Side-chain swaps in a minibinder for a flavin-containing monooxygenase from Oscillatoriales

Target sequence: MIFATGFNTVLLSSIKIVGLNNQLLKDKWQDGAEAYKGIMIPGFPNFFVLYGPNTGTGTQSIIFMVECQVNYILSCIQMMHKNSHKYLDVKHDINSEYNKKIQVAAAKTVWSSNCSSWYKTPTGKIVKNWPFSTVRYCLTTFQANPKDFNCS

Starting binder, 70 residues: FRERLARRLEAVFSRIPARSAGERRRLRRLRRRLVEAIDRPERHLVREGKRPPEDDSEEFIIADYADLLQ

The two are predicted to dock like this:
Amino acid sequence: MIFATGFNTVLLSSIKIVGLNNQLLKDKWQDGAEAYKGIMIPGFPNFFVLYGPNTGTGTQSIIFMVECQVNYILSCIQMMHKNSHKYLDVKHDINSEYNKKIQVAAAKTVWSSNCSSWYKTPTGKIVKNWPFSTVRYCLTTFQANPKDFNCS
Amino acid sequence: FRERLARRLEAVFSRIPARSAGERRRLRRLRRRLVEAIDRPERHLVREGKRPPEDDSEEFIIADYADLLQ
Repeated sequence: MIFATGFNTVLLSSIKIVGLNNQLLKDKWQDGAEAYKGIMIPGFPNFFVLYGPNTGTGTQSIIFMVECQVNYILSCIQMMHKNSHKYLDVKHDINSEYNKKIQVAAAKTVWSSNCSSWYKTPTGKIVKNWPFSTVRYCLTTFQANPKDFNCS
Repeated sequence: FRERLARRLEAVFSRIPARSAGERRRLRRLRRRLVEAIDRPERHLVREGKRPPEDDSEEFIIADYADLLQ
């Protein structure tokens, strides 16, 4: 049985976030944070992140991005309730393909810019900013797709 | 349950920078929508059915990414 905890605001100071098979979020993010649409992590069912990895906008409104994220989460909750599912977990391959596209696009942006807001890990992973338009983010977060998830 | 859920979500949402009163109102509206979606009618019936509320706190987790990095 997998427990979700409510200690999501104090990660570094106290409580571990534990997913399926006792995996730790800190270990999964050892080479830099990543999440599906910046919201969900494979192996961590019912764990939703606001203002997550690769959703930074530099000088643009953070609130617009958070509104998109909440709308997506609301569609996820509605889908779970409609189908009587207790757990929603993004598929590993869906998340992997998404993040591959993010890194390709982010690398192109860093190539044409030397902005300090583009934080890199030691392996060159870009973890902070969204590399496309905010309108595109809104479109990709418009509605949860049941095919993206393992549900139970 | 609803009051405790709203307080936890307030802690998460308070970490999101808001530049104006308008942006603060938008964030409050988003928080309320999440509370309403999580605290739906089936959950009300369970509460009225005298089930222990302590399991409610672990059904959904919502986090600000900035908090996860601290």

The site combines a largely hydrophobic helical face with the edge of a β-strand. The binder's second helix lies along target Ile63, Val66, Val70, Ile73, Leu74 and Ile77, while its Arg26 forms a salt bridge with target Glu67 and its Arg33 hydrogen-bonds to target Asn71. Further along the binder, Ile61, Ala63 and Tyr65 pair their backbone with target Asn46, Phe48 and Leu50.

Nothing here was measured experimentally: all structures and binding effects are computed predictions. Each trial swaps binder residues in the baseline, the best design so far, and is compared with it.

The first trial, Arg26→Leu + Arg33→Lys, makes predicted binding weaker. Leucine cannot keep the salt bridge to target Glu67, and lysine, though still positive, is shorter than the arginine that reached target Asn71 and lay against Leu74. Either change in this helix could matter, but the variant has no reliable placement from which to judge. The baseline stays.

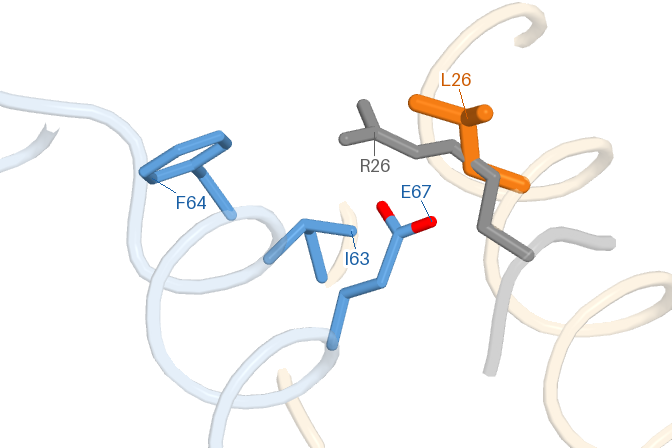
Arg26→Leu near target Ile63, Phe64 and Glu67, with the old side chain gray, the new one orange and target residues blue. Only one of the repeated predictions is pictured each time, with dashes for its possible hydrogen bonds; a bond that most other predictions lack is treated as absent in the text.

With Leu69→Pro, predicted affinity decreases. Binder Leu69 makes no lasting contact with the target, so lost packing does not explain this. It sits in the third helix, however, and proline, which lacks a backbone NH, may distort that helix. The variant's position on the target is uncertain, and the leucine is kept.

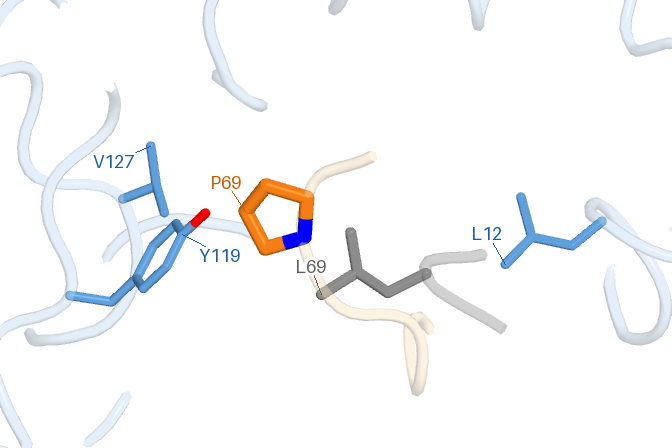
Leu69→Pro overlaid on the earlier pose, with target Leu12, Tyr119 and Val127.

Ala63→Phe + Tyr65→Phe sends computed binding down. Both binder positions form backbone hydrogen bonds with the target strand, and Tyr65 also rests against target Tyr51, Gly52 and Pro53. A new ring might crowd the pairing, or the tyrosine hydroxyl might be missed. No dependable complex emerges to tell these apart, and neither swap is retained.

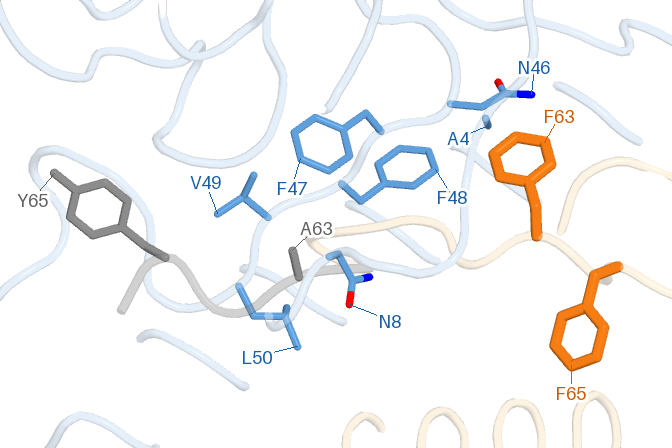
Ala63→Phe + Tyr65→Phe overlaid on the earlier pose, with target Ala4, Asn8 and Asn46 through Leu50.

After Ile61→Gly + Ala63→Arg, predicted binding is about the same. Both positions lose their pairing with the target strand, but the binder shifts, its Val12 hydrogen-bonding to the backbone of target Thr5 and its Pro17 meeting target Phe7. These contacts may compensate, so the result does not show that the strand is dispensable. The baseline is unchanged.

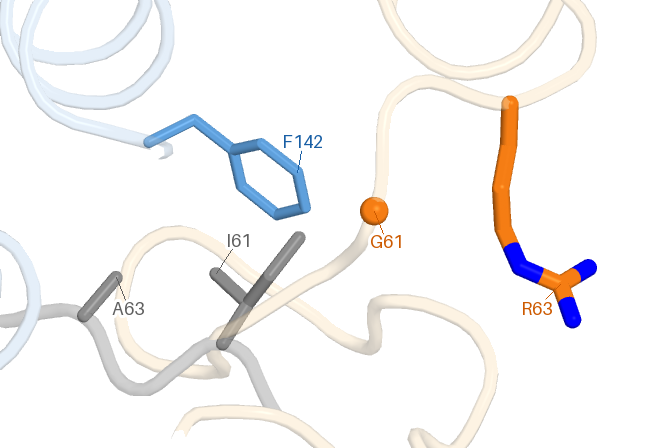
Ile61→Gly + Ala63→Arg with target Phe142, the old binder overlaid on the new pose.

The next trial is Pro41→Tyr + Lys50→Arg, and predicted binding is much stronger. Neither original residue held the target steadily. Now Tyr41, in the second helix, packs against target Met1, Ile77, Met80 and His81 and hydrogen-bonds to the backbone of His85 and Lys86. Tyrosine suits such a spot, offering a ring for the greasy surface and a hydroxyl for the backbone beyond it.

In the following binder loop, Arg50 bonds to the backbone of target Ser84 and leans on Lys86. The pose shifts, and binder His44 gains hydrogen bonds to target His81 and Ser84. This trial alone cannot divide the credit between the swaps. Both enter the baseline.

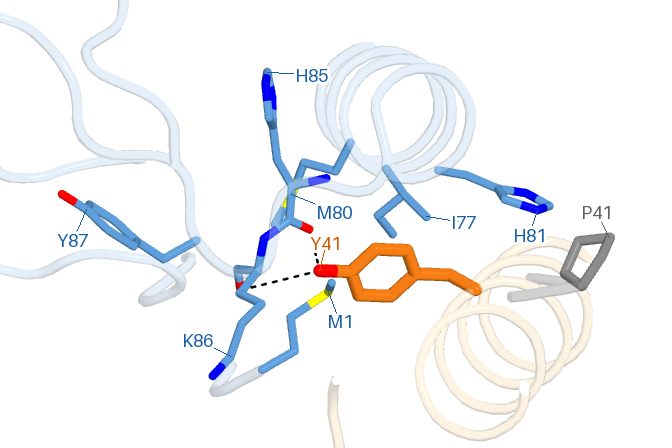
Pro41→Tyr with target Met1, Ile77, Met80, His81, His85, Lys86 and Tyr87, the old binder overlaid on the new pose.

Predicted affinity increases with Glu59→Gly, in the loop before the binder's strand. The glutamate only grazed target Met1 and Ile2, whereas glycine restores a backbone hydrogen bond to target Asn46 that the starting design had. As the pose adjusts, binder Ile16, Phe60 and Ile61 gain packing on target Leu50, Met80 and Thr9, respectively, though binder Leu45 leaves target Lys86. Removing a poorly engaged acidic side chain may let the loop settle. Gly59 is carried forward.

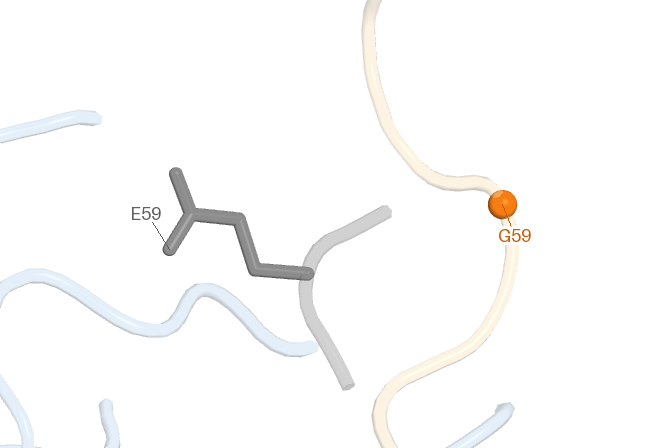
Glu59→Gly, with the old binder overlaid on the new pose and no target residue near enough to draw.

Leu34→Thr + Asp64→Asn leaves computed binding essentially level. Binder Leu34 packed against target Val70, Ile73 and Leu74, while the smaller threonine just brushes Val70 and Leu74. Position 64 hardly touches target Leu50 in either form. Binder Leu30 gains contact with target Val66, perhaps offsetting some lost packing. The pair is not adopted.

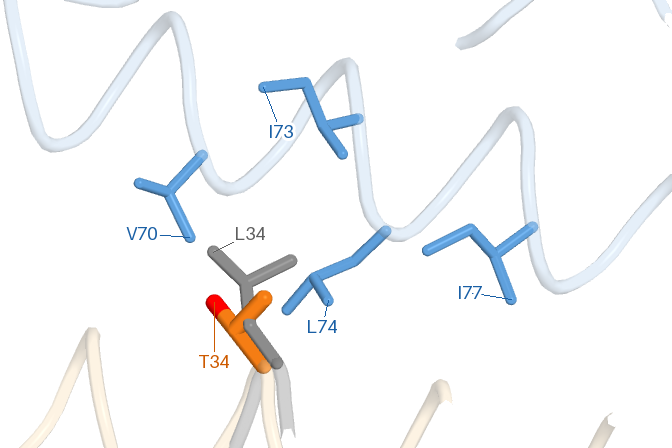
Leu34→Thr with target Val70, Ile73, Leu74 and Ile77.

Under Glu23→Val, predicted binding is weaker. Both side chains lie against target Ile63, so the local contact does not explain the difference. Farther away, binder Ile16, Ile61 and Leu68 lose touch with target Leu50, Leu11 and Ile17, respectively. Glutamate may help position the second helix, and it stays.

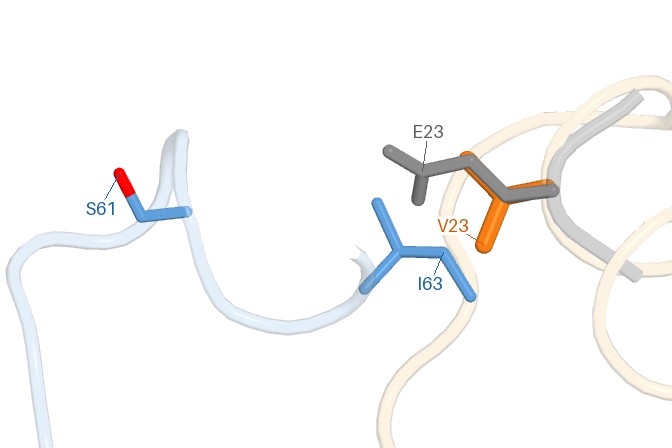
Glu23→Val with target Ser61 and Ile63.

Computed binding goes down with Leu45→Phe. The leucine, late in the second helix, rests on target Ser84, whereas the ring moves to target His85 and Lys86. Binder His44 loses its hydrogen bond to the backbone of target His81, and binder Arg50 lets go of target Lys86. The larger side chain seems to displace its neighbours, and the baseline stands.

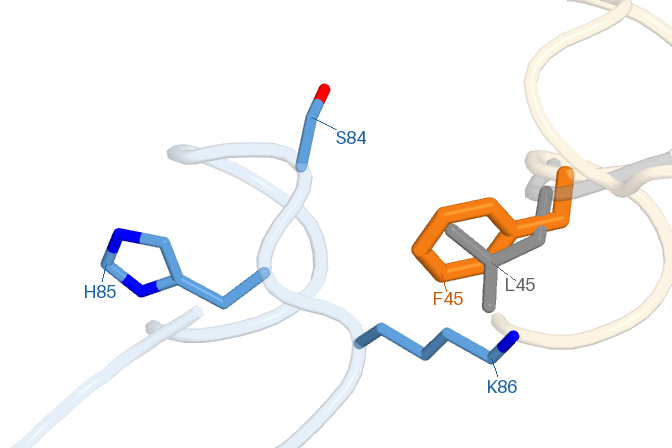
Leu45→Phe with target Ser84, His85 and Lys86.

For Gly59→Leu + Ile61→Arg, predicted affinity hardly changes. Leu59 keeps the backbone bond to target Asn46 and adds packing on Lys86 and Tyr87, so that bond does not require glycine. Arg61 preserves the strand pairing, giving up target Thr9, Val10 and Leu11 but reaching the backbone of Val18. Some second-helix contacts also lapse. Gains and losses may cancel, and neither swap is kept.

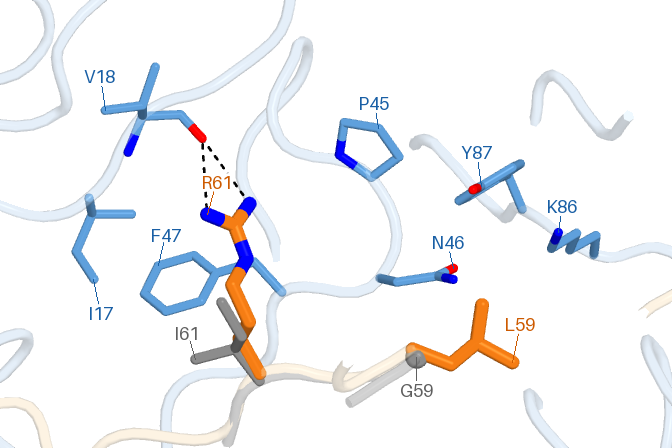
Gly59→Leu + Ile61→Arg with target Ile17, Val18, Pro45, Asn46, Phe47, Lys86 and Tyr87.

With Leu34→Asp + Leu68→Ile, predicted affinity decreases sharply, and the binder cannot be placed reliably. Aspartate would press a charge against target Val70, Ile73 and Leu74, probably a harsher change than the earlier threonine. In the third helix, binder Leu68 fits among target Ile17, Leu25, Trp29, Phe47 and Val49, where isoleucine's different branching may sit poorly. Either swap or both could be responsible, and both leucines remain.

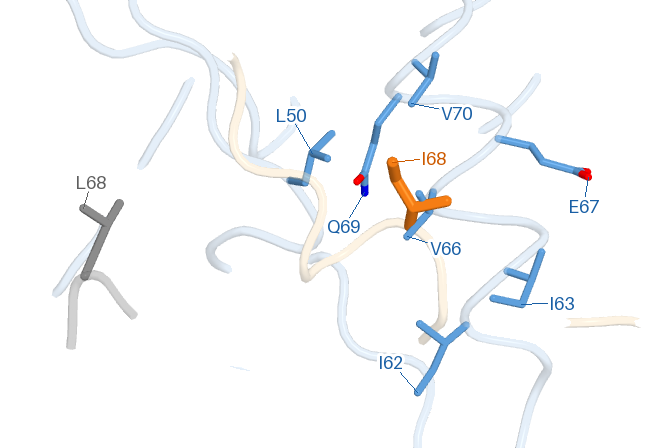
Leu68→Ile overlaid on the earlier pose, with target Leu50, Ile62, Ile63, Val66, Glu67, Gln69 and Val70.

Tyr41→Asp makes predicted binding far weaker. The short, charged side chain still touches target Ile77 but loses Met80, His81 and the backbone bonds to His85 and Lys86. The binder shifts, and its Ile61 leaves target Thr9, Val10 and Leu11. This single swap supports the inference that tyrosine's reach and ring anchor this end of the interface. Tyr41 stays.

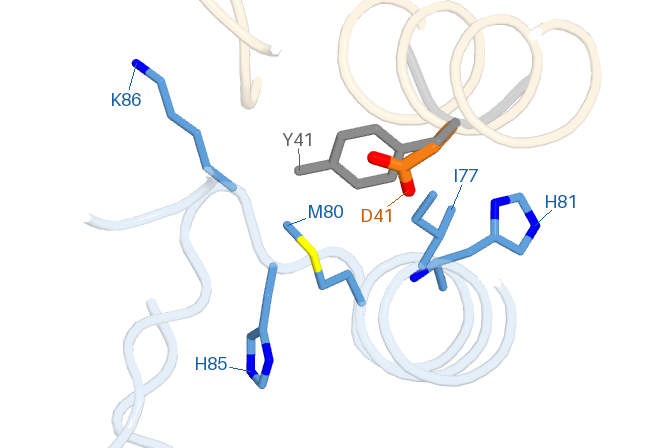
Tyr41→Asp with target Ile77, Met80, His81, His85 and Lys86.

When Tyr65→Pro is tried, computed binding goes down. At the start of the third helix, the tyrosine packs against target Trp29, Ala33, Tyr51, Gly52 and Pro53, and its backbone pairs with Leu50. Proline, with neither an aromatic ring nor a backbone NH, touches only target Ile2 in a shifted pose, and binder Gly59 loses its bond to target Asn46. Both side chain and backbone probably matter here, and the tyrosine is retained.

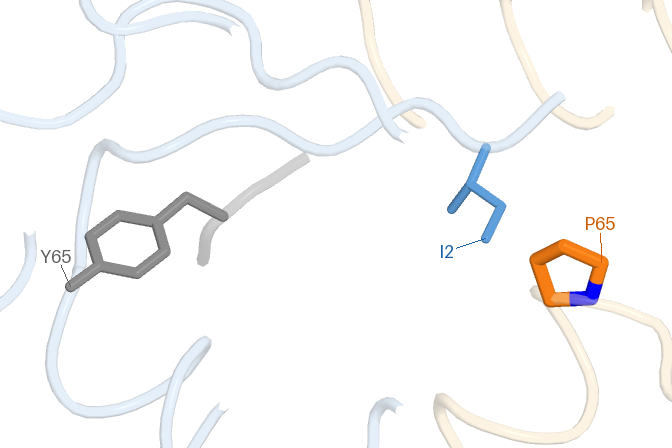
Tyr65→Pro with target Ile2, the old binder overlaid on the new pose.

Arg50→Asp has little effect on predicted binding. Aspartate still touches target Lys86, although the hydrogen bonds to Ser84 and Lys86 disappear, and binder Leu45 moves from target Ser84 to Lys86. Tolerance of a reversed charge suggests that Tyr41 supplied most of the earlier joint gain. The baseline keeps its arginine.

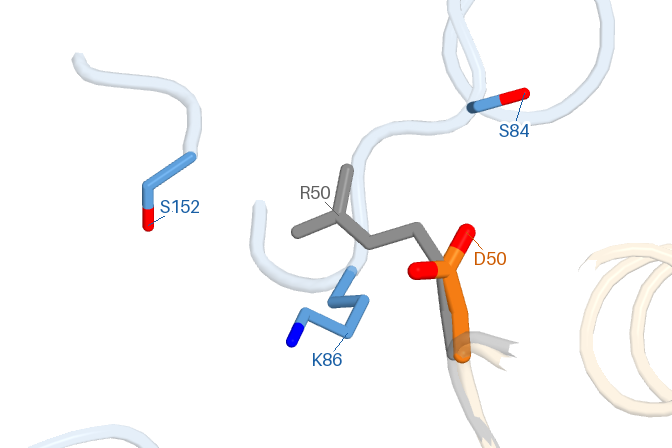
Arg50→Asp with target Ser84, Lys86 and Ser152.

Computed binding goes down steeply with Leu45→Tyr. Like phenylalanine, the ring leaves target Ser84 for Lys86 and disturbs the contacts of binder His44 and Arg50, and this time the whole pose shifts. Similar hydrogen bonds were lost harmlessly with Asp50, so poor accommodation of the ring is a likelier cause than those bonds alone. Leu45 remains.

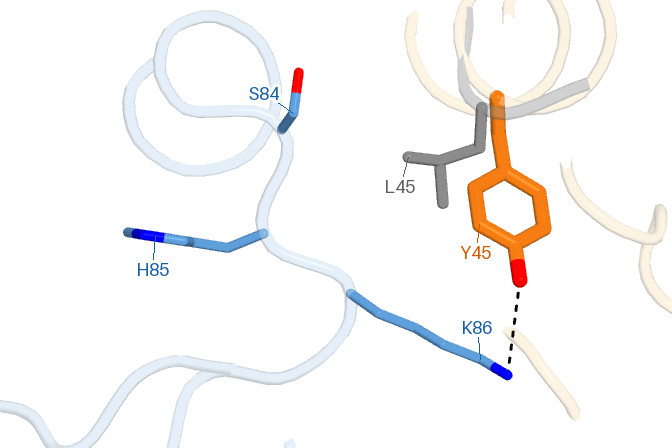
Leu45→Tyr with target Ser84, His85 and Lys86.

Glu23→Arg + Arg50→Leu decreases predicted affinity. Arg23 still lies against target Ile63, while the binder's new Leu50 keeps only a backbone bond to target Lys86. As with Val23, binder Ile16 loses target Leu50 and binder Ile61 loses target Leu11. That resemblance points toward position 23, without clearing the other swap. Both are set aside.

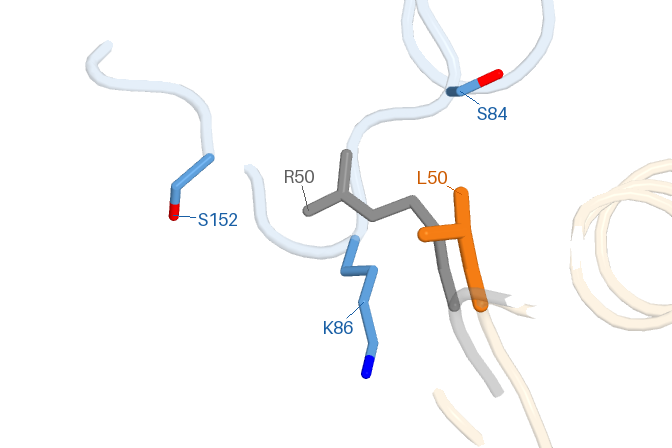
Arg50→Leu with target Ser84, Lys86 and Ser152.

Predicted binding is weaker with Ile16→Val + Leu30→Phe. In the binder's first loop, the shorter valine keeps target Val66 but no longer reaches Leu50. Phe30 contacts target Glu67 and Val70 just as leucine did, while binder Leu68 slips from target Ile17 and Phe47. The smaller residue, the bulkier one or both may loosen the fit, and the baseline holds.

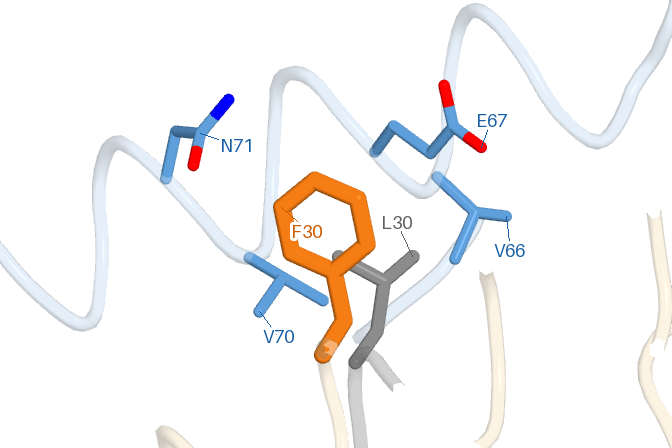
Leu30→Phe with target Val66, Glu67, Val70 and Asn71.

The best design overall carries Pro41→Tyr + Lys50→Arg + Glu59→Gly. Its predicted binding is much stronger than that of the starting binder, and its interface is modelled with confidence.

Final binder: FRERLARRLEAVFSRIPARSAGERRRLRRLRRRLVEAIDRYERHLVREGRRPPEDDSEGFIIADYADLLQ

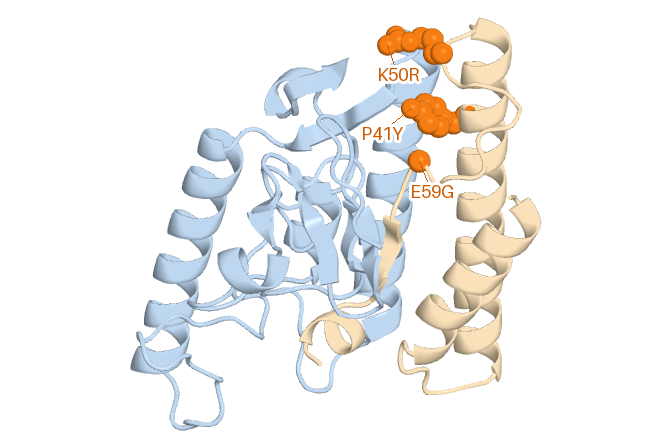
The whole final complex, with the target pale blue, the binder pale orange and side chains that differ from the start shown as orange spheres.

For this target, the predictions favor a binder that covers the helical face and pairs with the strand edge. The clearest preference is for tyrosine at binder position 41, with its ring against target Ile77, Met80 and His81 and hydrogen bonds to the loop beyond. Along the strand, they favor an intact backbone pairing with target Asn46, Phe48 and Leu50, with glycine rather than glutamate at binder position 59 and tyrosine at 65.

Aliphatic side chains at binder positions 16, 30, 34 and 68 supply hydrophobic packing, and Arg26 and Arg33 meet the polar target residues Glu67 and Asn71. These are reasonable to preserve, although each was changed only alongside another swap. Binder Glu23 is also preferred, for reasons its contacts leave unclear, while position 50 accepts either charge. The predictions argue against aromatic rings at binder position 45, proline at 65 or 69, and aspartate facing the hydrophobic surface at 41 and possibly at 34.